Mutating an antibody Fv against YybR

Target, the putative bacterial HTH-type transcriptional regulator YybR: MTETKTDLKIPRPGTPVRGSKSGQPIMVLFDLIGRRWSMGILWNLSDGNRTFRDLQDRCGSASPSVLNTRLKELRAAGLIYNAEKGYALTEDGQQLFERLEPLGDWAAGWVEKLQ

Starting Fv, numbered sequentially along each chain: VH: QVQLVQSGAEVKKPGASVKVSCKASGYSIWFVDYNWVRQAPRQGLEWMGMIPVFDGEARYAQKFKDRVTMTRDTSTSTVYMELSSLRSEDTAVYYCARVRLGGPRPPENYWGQGTLVTVSS VL: DIVMTQTPLSLSVTPGQPASISCRSSESLDLGNGNNALYWYLHKPGQPPQLLIYLASNRYSGVPDRFSGSGSGTDFTLKISRVEAEDVGVYYCMQGISLPNTFGGGTKVEIK

Here is the predicted structure of the unmutated complex.
């Protein structure tokens, strides 16, 4: 899983992202993972490889078309890859998940304070 | 310390519904999936369904999908399982569980204490 | 749905003797990363199920080392090297690779 994906350029030149005209790396990341189902895919792959059907089941009502698009985006970003037994996190995807999980824990506590 | 505390035992007549609650403490109910498992007398463990970790509707075992509803109430940190059109064979102990057994984090295995539901005429 | 077949249905074991429980799945439980999504539980009346082994071969926290799991793909085994009185109960395997998650039929272990 290192062929064409190793040529992916980061940040994506010439394309502003939500919250940053210059394409600040953190805002590029949030724009990617903030799309519907993207975080759910990352969470569901944290336990190991999952087939497309498995991910569809675990993501609830995601249409095949939307789920496929999310998977292509995450793969193009070098966060997941096609393994023999379904989709898997790359090393970068794994490292990202490890940083997102505690952020999620913090966010859950923060939301509770807003109530 | 994560605790899952379930509502108390219930006695129901055939045709009624039961709604079992499972209140989480020590951890938020955000960013976790919850499973419901039951065991009827002299029977094995049976997975009923789950509420997914992120966006999406609950997923149910085919056997129950027409009679079960699983919901999450974030304002009370509580998940629910409601089973309708009860029959005597629905007499069982019902468990909620937070189980995460793979990935880079240490495994999580937290079960509620169980709720006995008895269906008798 | 993935069918999980456990054998034997029951075991009567002399204290201190080994026990072995087999679990076979209708589809591979291989997660592709070297792990298999196979879990062993011990269920005693009046208590929730107790996790013994996760990902086919790892002992859960606090589980005695007389419990060991092995296997891959579709064939898995739980071994108890020396059965003790507190090991009595019904043992279940469960697959966690696809929904619905499914349990084996159980193996009742008794002392005798």

However plausible they seem, the structures and binding effects described here are computed, not measured.

1. The first design carries heavy p.Phe31Gln + p.Glu57Gln and light p.Asp30Tyr + p.Asn33His. Heavy Phe31 rests on target Gly104 and Ala108, and light Asp30 on target Lys85; the other two only graze the surface. The set is predicted to be neutral and is not kept. Heavy Gln31 hydrogen-bonds to target Trp43, Asp105 and the Glu101 backbone, perhaps offsetting lost packing.

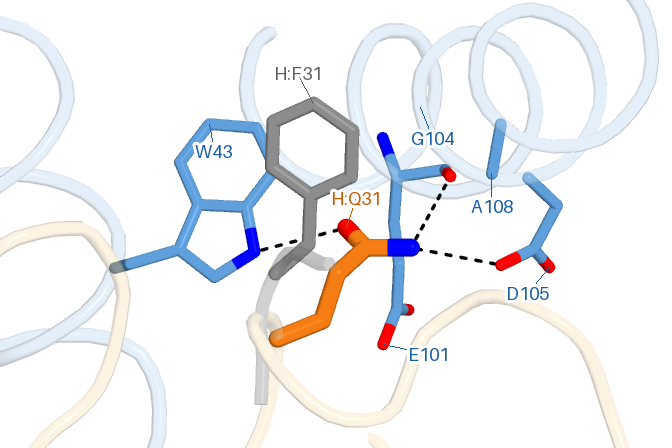
Heavy p.Phe31Gln, with the old side chain gray, the new one orange, and target residues including Trp43 and Asp105 blue. These views use one predicted model apiece and draw its polar contacts as dashes; only those that persist from model to model count as bonds in the text.

2. Heavy p.Ser28Asn + p.Arg100Ile accompany light p.Ser98Met + p.Leu99Phe. Both serines make slight contact, heavy Arg100 forms a salt bridge with target Asp47, and light Leu99 lies against target Asp57 and Arg58. Predicted affinity falls relative to the start. Heavy Ile100 has no stable partner and light Phe99 keeps only target Asp57; either loss could contribute.

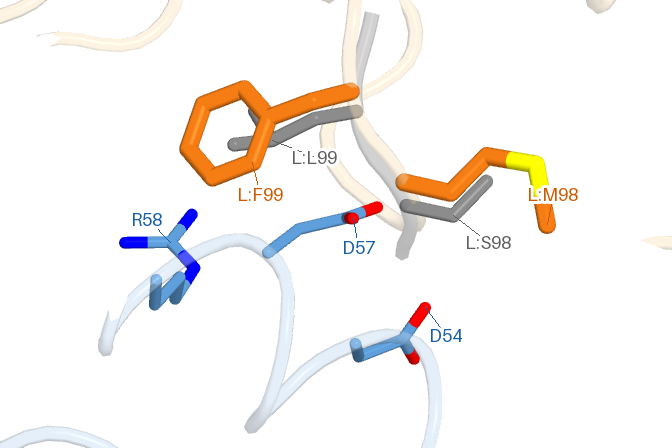
Light p.Ser98Met + p.Leu99Phe beside target Asp54, Asp57 and Arg58.

3. Heavy p.Pro104Lys replaces a CDR-H3 proline that brushes target Ser46 and Gln94. Predicted affinity holds level, so the start is retained. The lysine reaches across to pack against target Gln94, apparently to little effect.

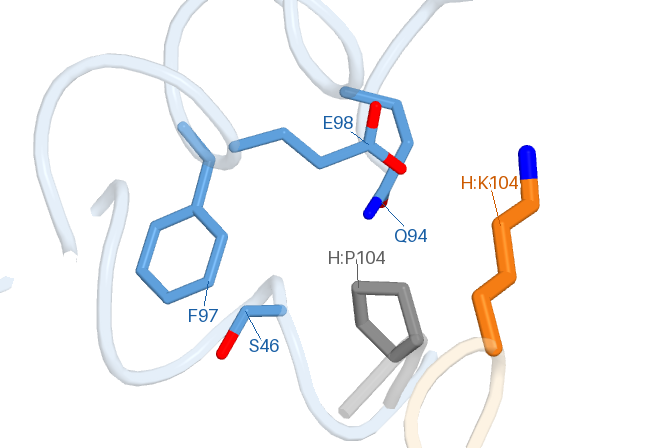
Heavy p.Pro104Lys near target Ser46 and Gln94.

4. Heavy p.Phe31Ile changes the CDR-H1 ring lying on target Gly104 and Ala108. The design ties with the start in the prediction and is set aside. Isoleucine keeps only the first contact, while heavy Ser28 takes over from heavy Trp30 on target Ala108, suggesting that packing is mostly redistributed.

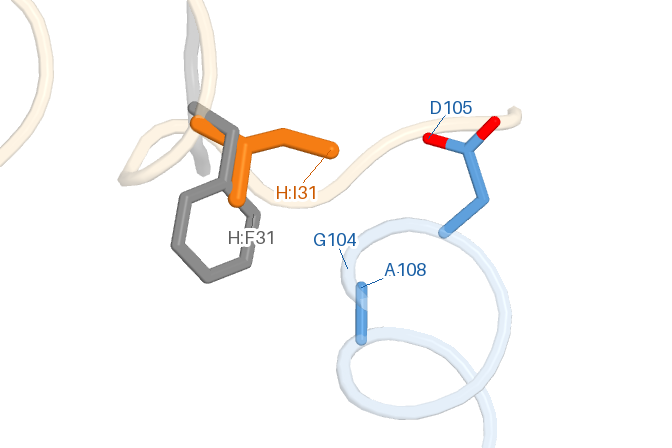
Heavy p.Phe31Ile with target Gly104, Asp105 and Ala108.

5. Next come heavy p.Gly103Tyr + p.Arg105Met and light p.Asp30Gln + p.Leu99Ile. In order, the old residues skim target Ser46 and Asp47, pair with Glu101, lean on Lys85, and cover Asp57 and Arg58. By the model, binding is about as likely as for the start, which stays. In a shifted pose, heavy Tyr103 makes a backbone hydrogen bond with target Gly48, and heavy Met105 meets target Ser46, Phe97 and Glu98. These gains may balance the lost salt bridge and light-chain packing.

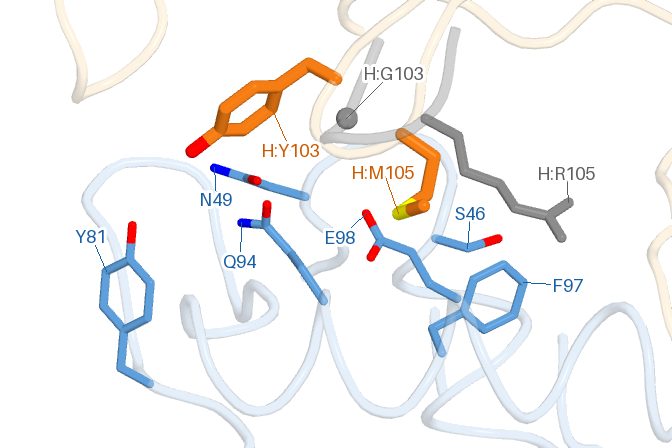
Heavy p.Gly103Tyr + p.Arg105Met near target Ser46, Phe97 and Glu98, with the old binder laid onto the new pose.

6. Heavy p.Pro104Tyr revisits the proline bordering target Ser46 and Gln94. This design comes out behind the start in the prediction. It cannot be placed reliably on the target, so contacts offer no explanation. Possibly a rigid aromatic ring is harder to accommodate than flexible lysine.

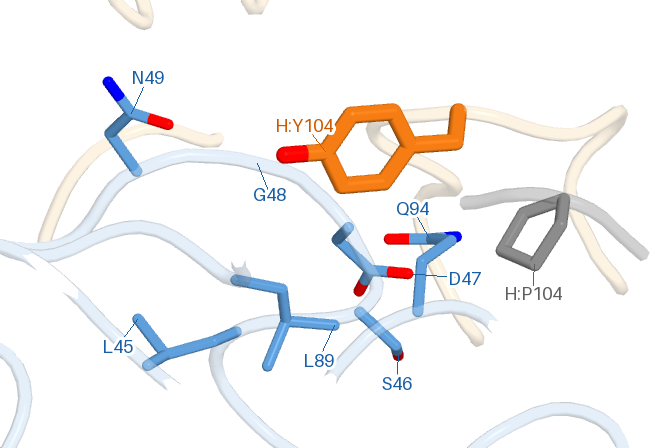
Heavy p.Pro104Tyr laid onto the earlier design's pose, near target Ser46, Asp47 and Gln94.

7. Light p.Ile97Trp alters a CDR-L3 residue whose backbone hydrogen-bonds to target Arg50. The mutation is predicted to be neutral and is dropped. That bond gives way to packing against target Thr51 and Lys85, and light Ser28 bonds to the same lysine, seemingly an even trade.

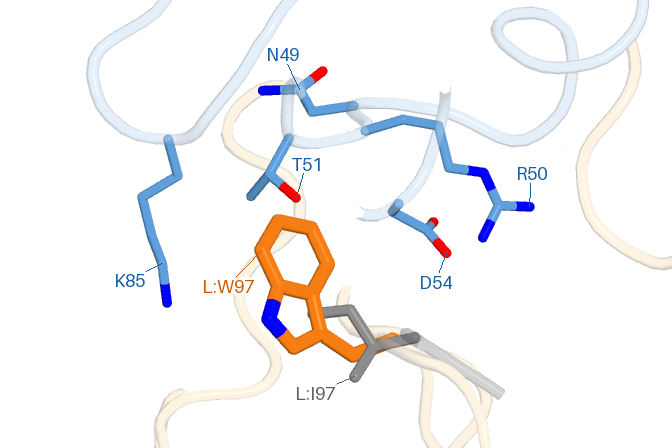
Light p.Ile97Trp beside target Arg50, Thr51 and Lys85.

8. Heavy p.Ile29Ala shortens a CDR-H1 residue with no lasting target contact. Predicted affinity rises sharply over the start, making this the best design so far. Alanine only grazes target Asp105 and Ala108, but the pose shifts. Heavy Ser28 settles on target Ala108, while heavy Trp30 replaces heavy Phe31 on target Gly104 and hydrogen-bonds through its backbone to target Asp105. The smaller side chain probably lets the loop sit closer against this target helix.

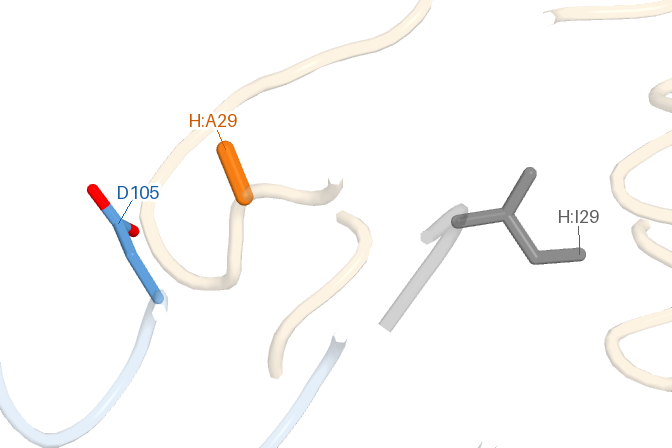
Heavy p.Ile29Ala near target Asp105, with the old binder laid onto the new pose.

9. The heavy Ala29 design receives heavy p.Ala29Gly + p.Gly103Arg and light p.Asn35Lys + p.Ser98Arg. Both heavy residues make marginal contact; light Asn35 hydrogen-bonds to the target Asp47 backbone, and light Ser98 to target Asp54. The modelled interface deteriorates, and the set is discarded. Heavy Gly29 bonds to target Asp105 and heavy Arg103 reaches target Gln94, but both light-chain bonds vanish. Light Arg98 also nears target Arg53, so repulsion may contribute.

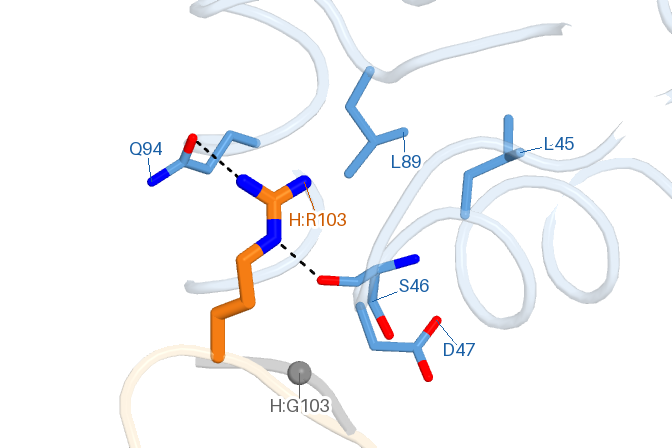
Heavy p.Gly103Arg with target Ser46, Asp47 and Gln94.

10. Heavy p.Val32Gln replaces a CDR-H1 valine in faint contact with target Trp43. The result is far less likely to bind than the best design so far, by the model. Glutamine finds no stable target partner. Despite gains elsewhere, heavy Trp30 loses target Gly104 and Asp105, and heavy Ser28 its bond to target Glu112. The compact, nonpolar valine may support the loop's shape.

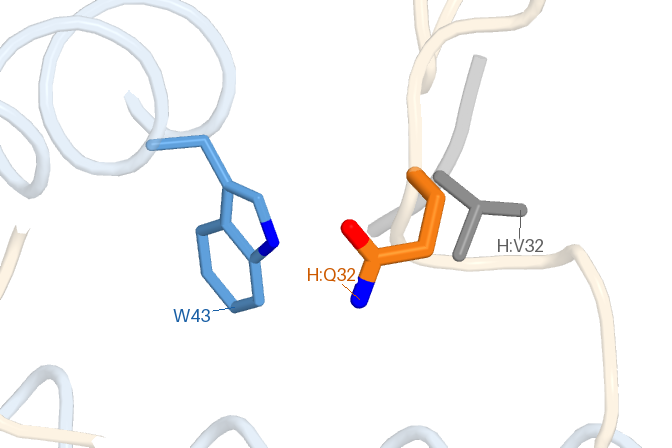
Heavy p.Val32Gln next to target Trp43.

11. Heavy p.Asp33Met + p.Arg59Met join light p.Asn33Arg + p.Asn101Trp. Heavy Asp33 rests on target Trp43, and heavy Arg59 on target Cys59 while bonding to the Arg58 backbone. Light Asn33 bonds to the target Asp47 backbone, and light Asn101 skims target Arg58. The combination is predicted to be deleterious and is rejected. The methionines pack against target Trp43 and Arg58, but both hydrogen bonds disappear, as do heavy Glu57's links to target Arg36 and Ser61. Lost polar contacts are a plausible cause, though no mutation is isolated.

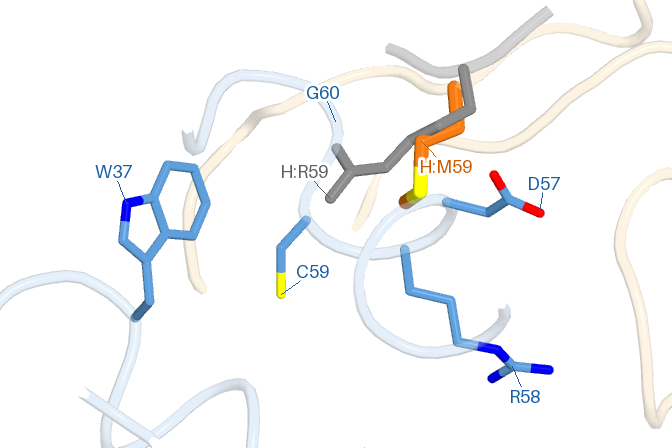
Heavy p.Arg59Met beside target Asp57, Arg58 and Cys59.

12. Heavy p.Leu101Lys changes a CDR-H3 leucine without a consistent target partner. The modelled interface improves, and the lysine is carried forward with heavy Ala29. It lies against target Asp47, while the heavy Phe31 backbone gains a hydrogen bond to target Trp43. A positive charge probably suits this acidic spot, although no salt bridge appears in this design.

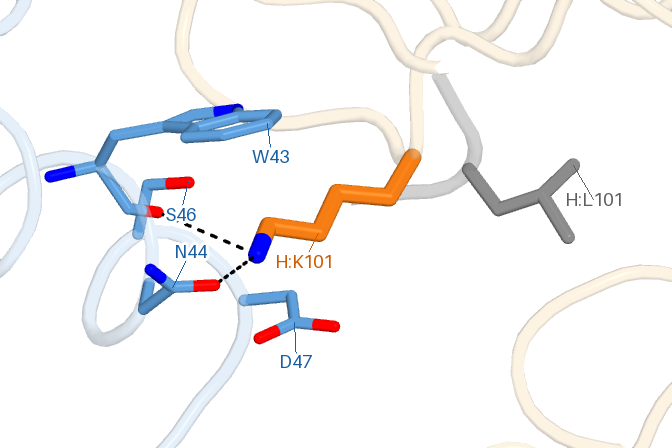
Heavy p.Leu101Lys near target Trp43 and Asp47.

13. Light p.Ile97Tyr replaces a residue now hydrogen-bonded through its backbone to target Arg50 and Arg58. Predicted affinity is essentially unchanged, and isoleucine stays. Tyrosine keeps both bonds, suggesting that the backbone matters more here than the side chain.

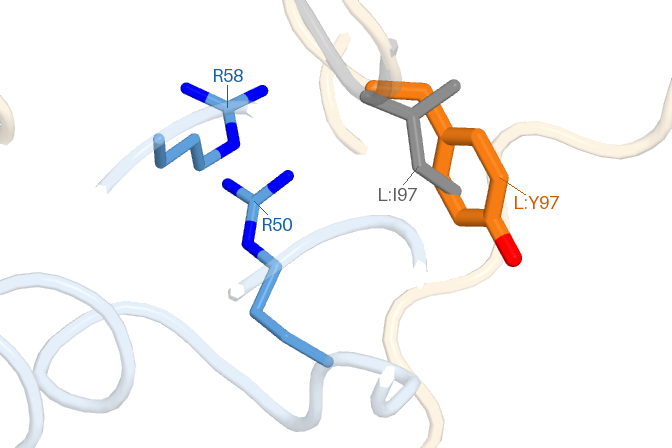
Light p.Ile97Tyr with target Arg50 and Arg58.

14. Heavy p.Asp33Ser alters an aspartate that now only brushes target Trp43. It draws level with the best design so far in the prediction and is not adopted. Serine makes the same faint contact, so the charge seems dispensable.

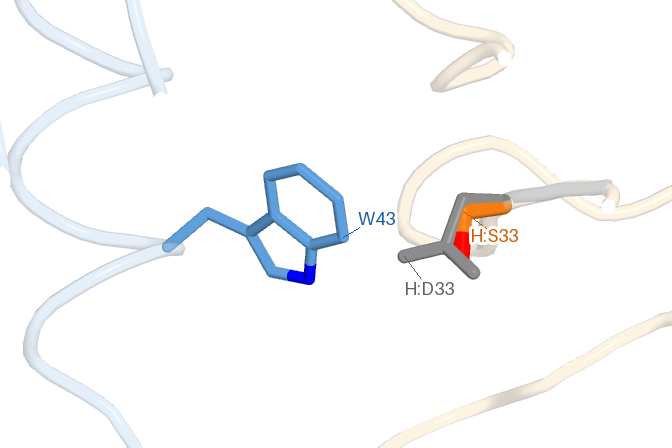
Heavy p.Asp33Ser beside target Trp43.

15. Heavy p.Trp30Tyr + p.Asp33Ser + p.Phe54Val come with light p.Ser98Lys. Heavy Trp30 engages target Gly104, Asp105 and Ala108, and heavy Phe54, in CDR-H2, covers target Met39, Gly40 and Trp43; the others make little contact. The design comes out ahead in the prediction and is kept. Heavy Tyr30 retains target Gly104 and Asp105, heavy Val54 keeps the same partners, and heavy Lys101 gains a salt bridge with target Asp47. Smaller side chains may permit a closer fit, but no single mutation can be credited, and heavy p.Asp33Ser alone is predicted to be neutral.

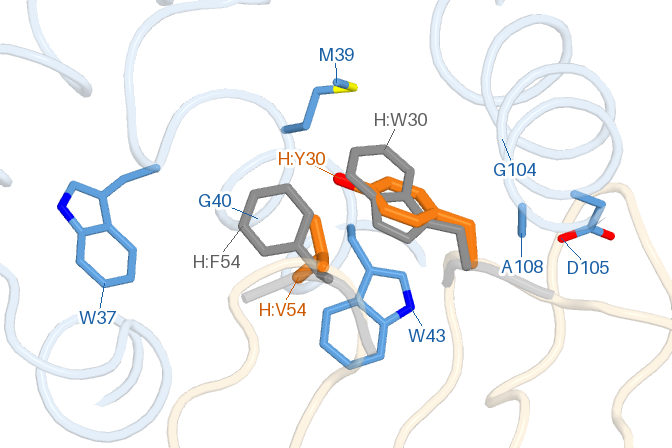
Heavy p.Trp30Tyr + p.Phe54Val with target Met39, Trp43, Gly104 and Asp105.

Design 15 is the best overall, far ahead of the start in the prediction. It carries heavy p.Ile29Ala + p.Trp30Tyr + p.Asp33Ser + p.Phe54Val + p.Leu101Lys and light p.Ser98Lys.

Its sequence: VH: QVQLVQSGAEVKKPGASVKVSCKASGYSAYFVSYNWVRQAPRQGLEWMGMIPVVDGEARYAQKFKDRVTMTRDTSTSTVYMELSSLRSEDTAVYYCARVRKGGPRPPENYWGQGTLVTVSS VL: DIVMTQTPLSLSVTPGQPASISCRSSESLDLGNGNNALYWYLHKPGQPPQLLIYLASNRYSGVPDRFSGSGSGTDFTLKISRVEAEDVGVYYCMQGIKLPNTFGGGTKVEIK

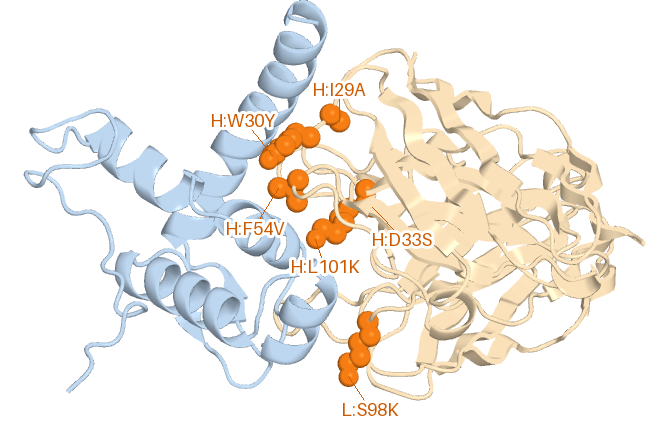
The whole final complex, with the target pale blue, the binder pale orange and side chains that differ from the start as orange spheres.

Against YybR, the predictions favor a CDR-H1 seated along the target helix bearing Gly104, Asp105 and Ala108, with a small alanine at heavy 29 and valine at heavy 32. Aromatic heavy Tyr30 meets that helix, while nonpolar heavy Phe31 and Val54 cover target Met39 and Trp43. They also favor a positively charged CDR-H3: heavy Lys101 faces target Asp47, and heavy Arg100 and Arg105 face target Glu101 and Asp105.

Polar contacts complete the modelled interface, linking heavy Glu57 to target Arg36 and Ser61, light Asn33 and Asn35 to the target Asp47 backbone, and the light Ile97 backbone to target Arg50 and Arg58. The predictions argue against glutamine at heavy 32 and tyrosine at heavy 104. Less certainly, since those mutations come in groups, they disfavor removing heavy Arg100 or replacing light Asn33 or Asn35 with long, positively charged side chains.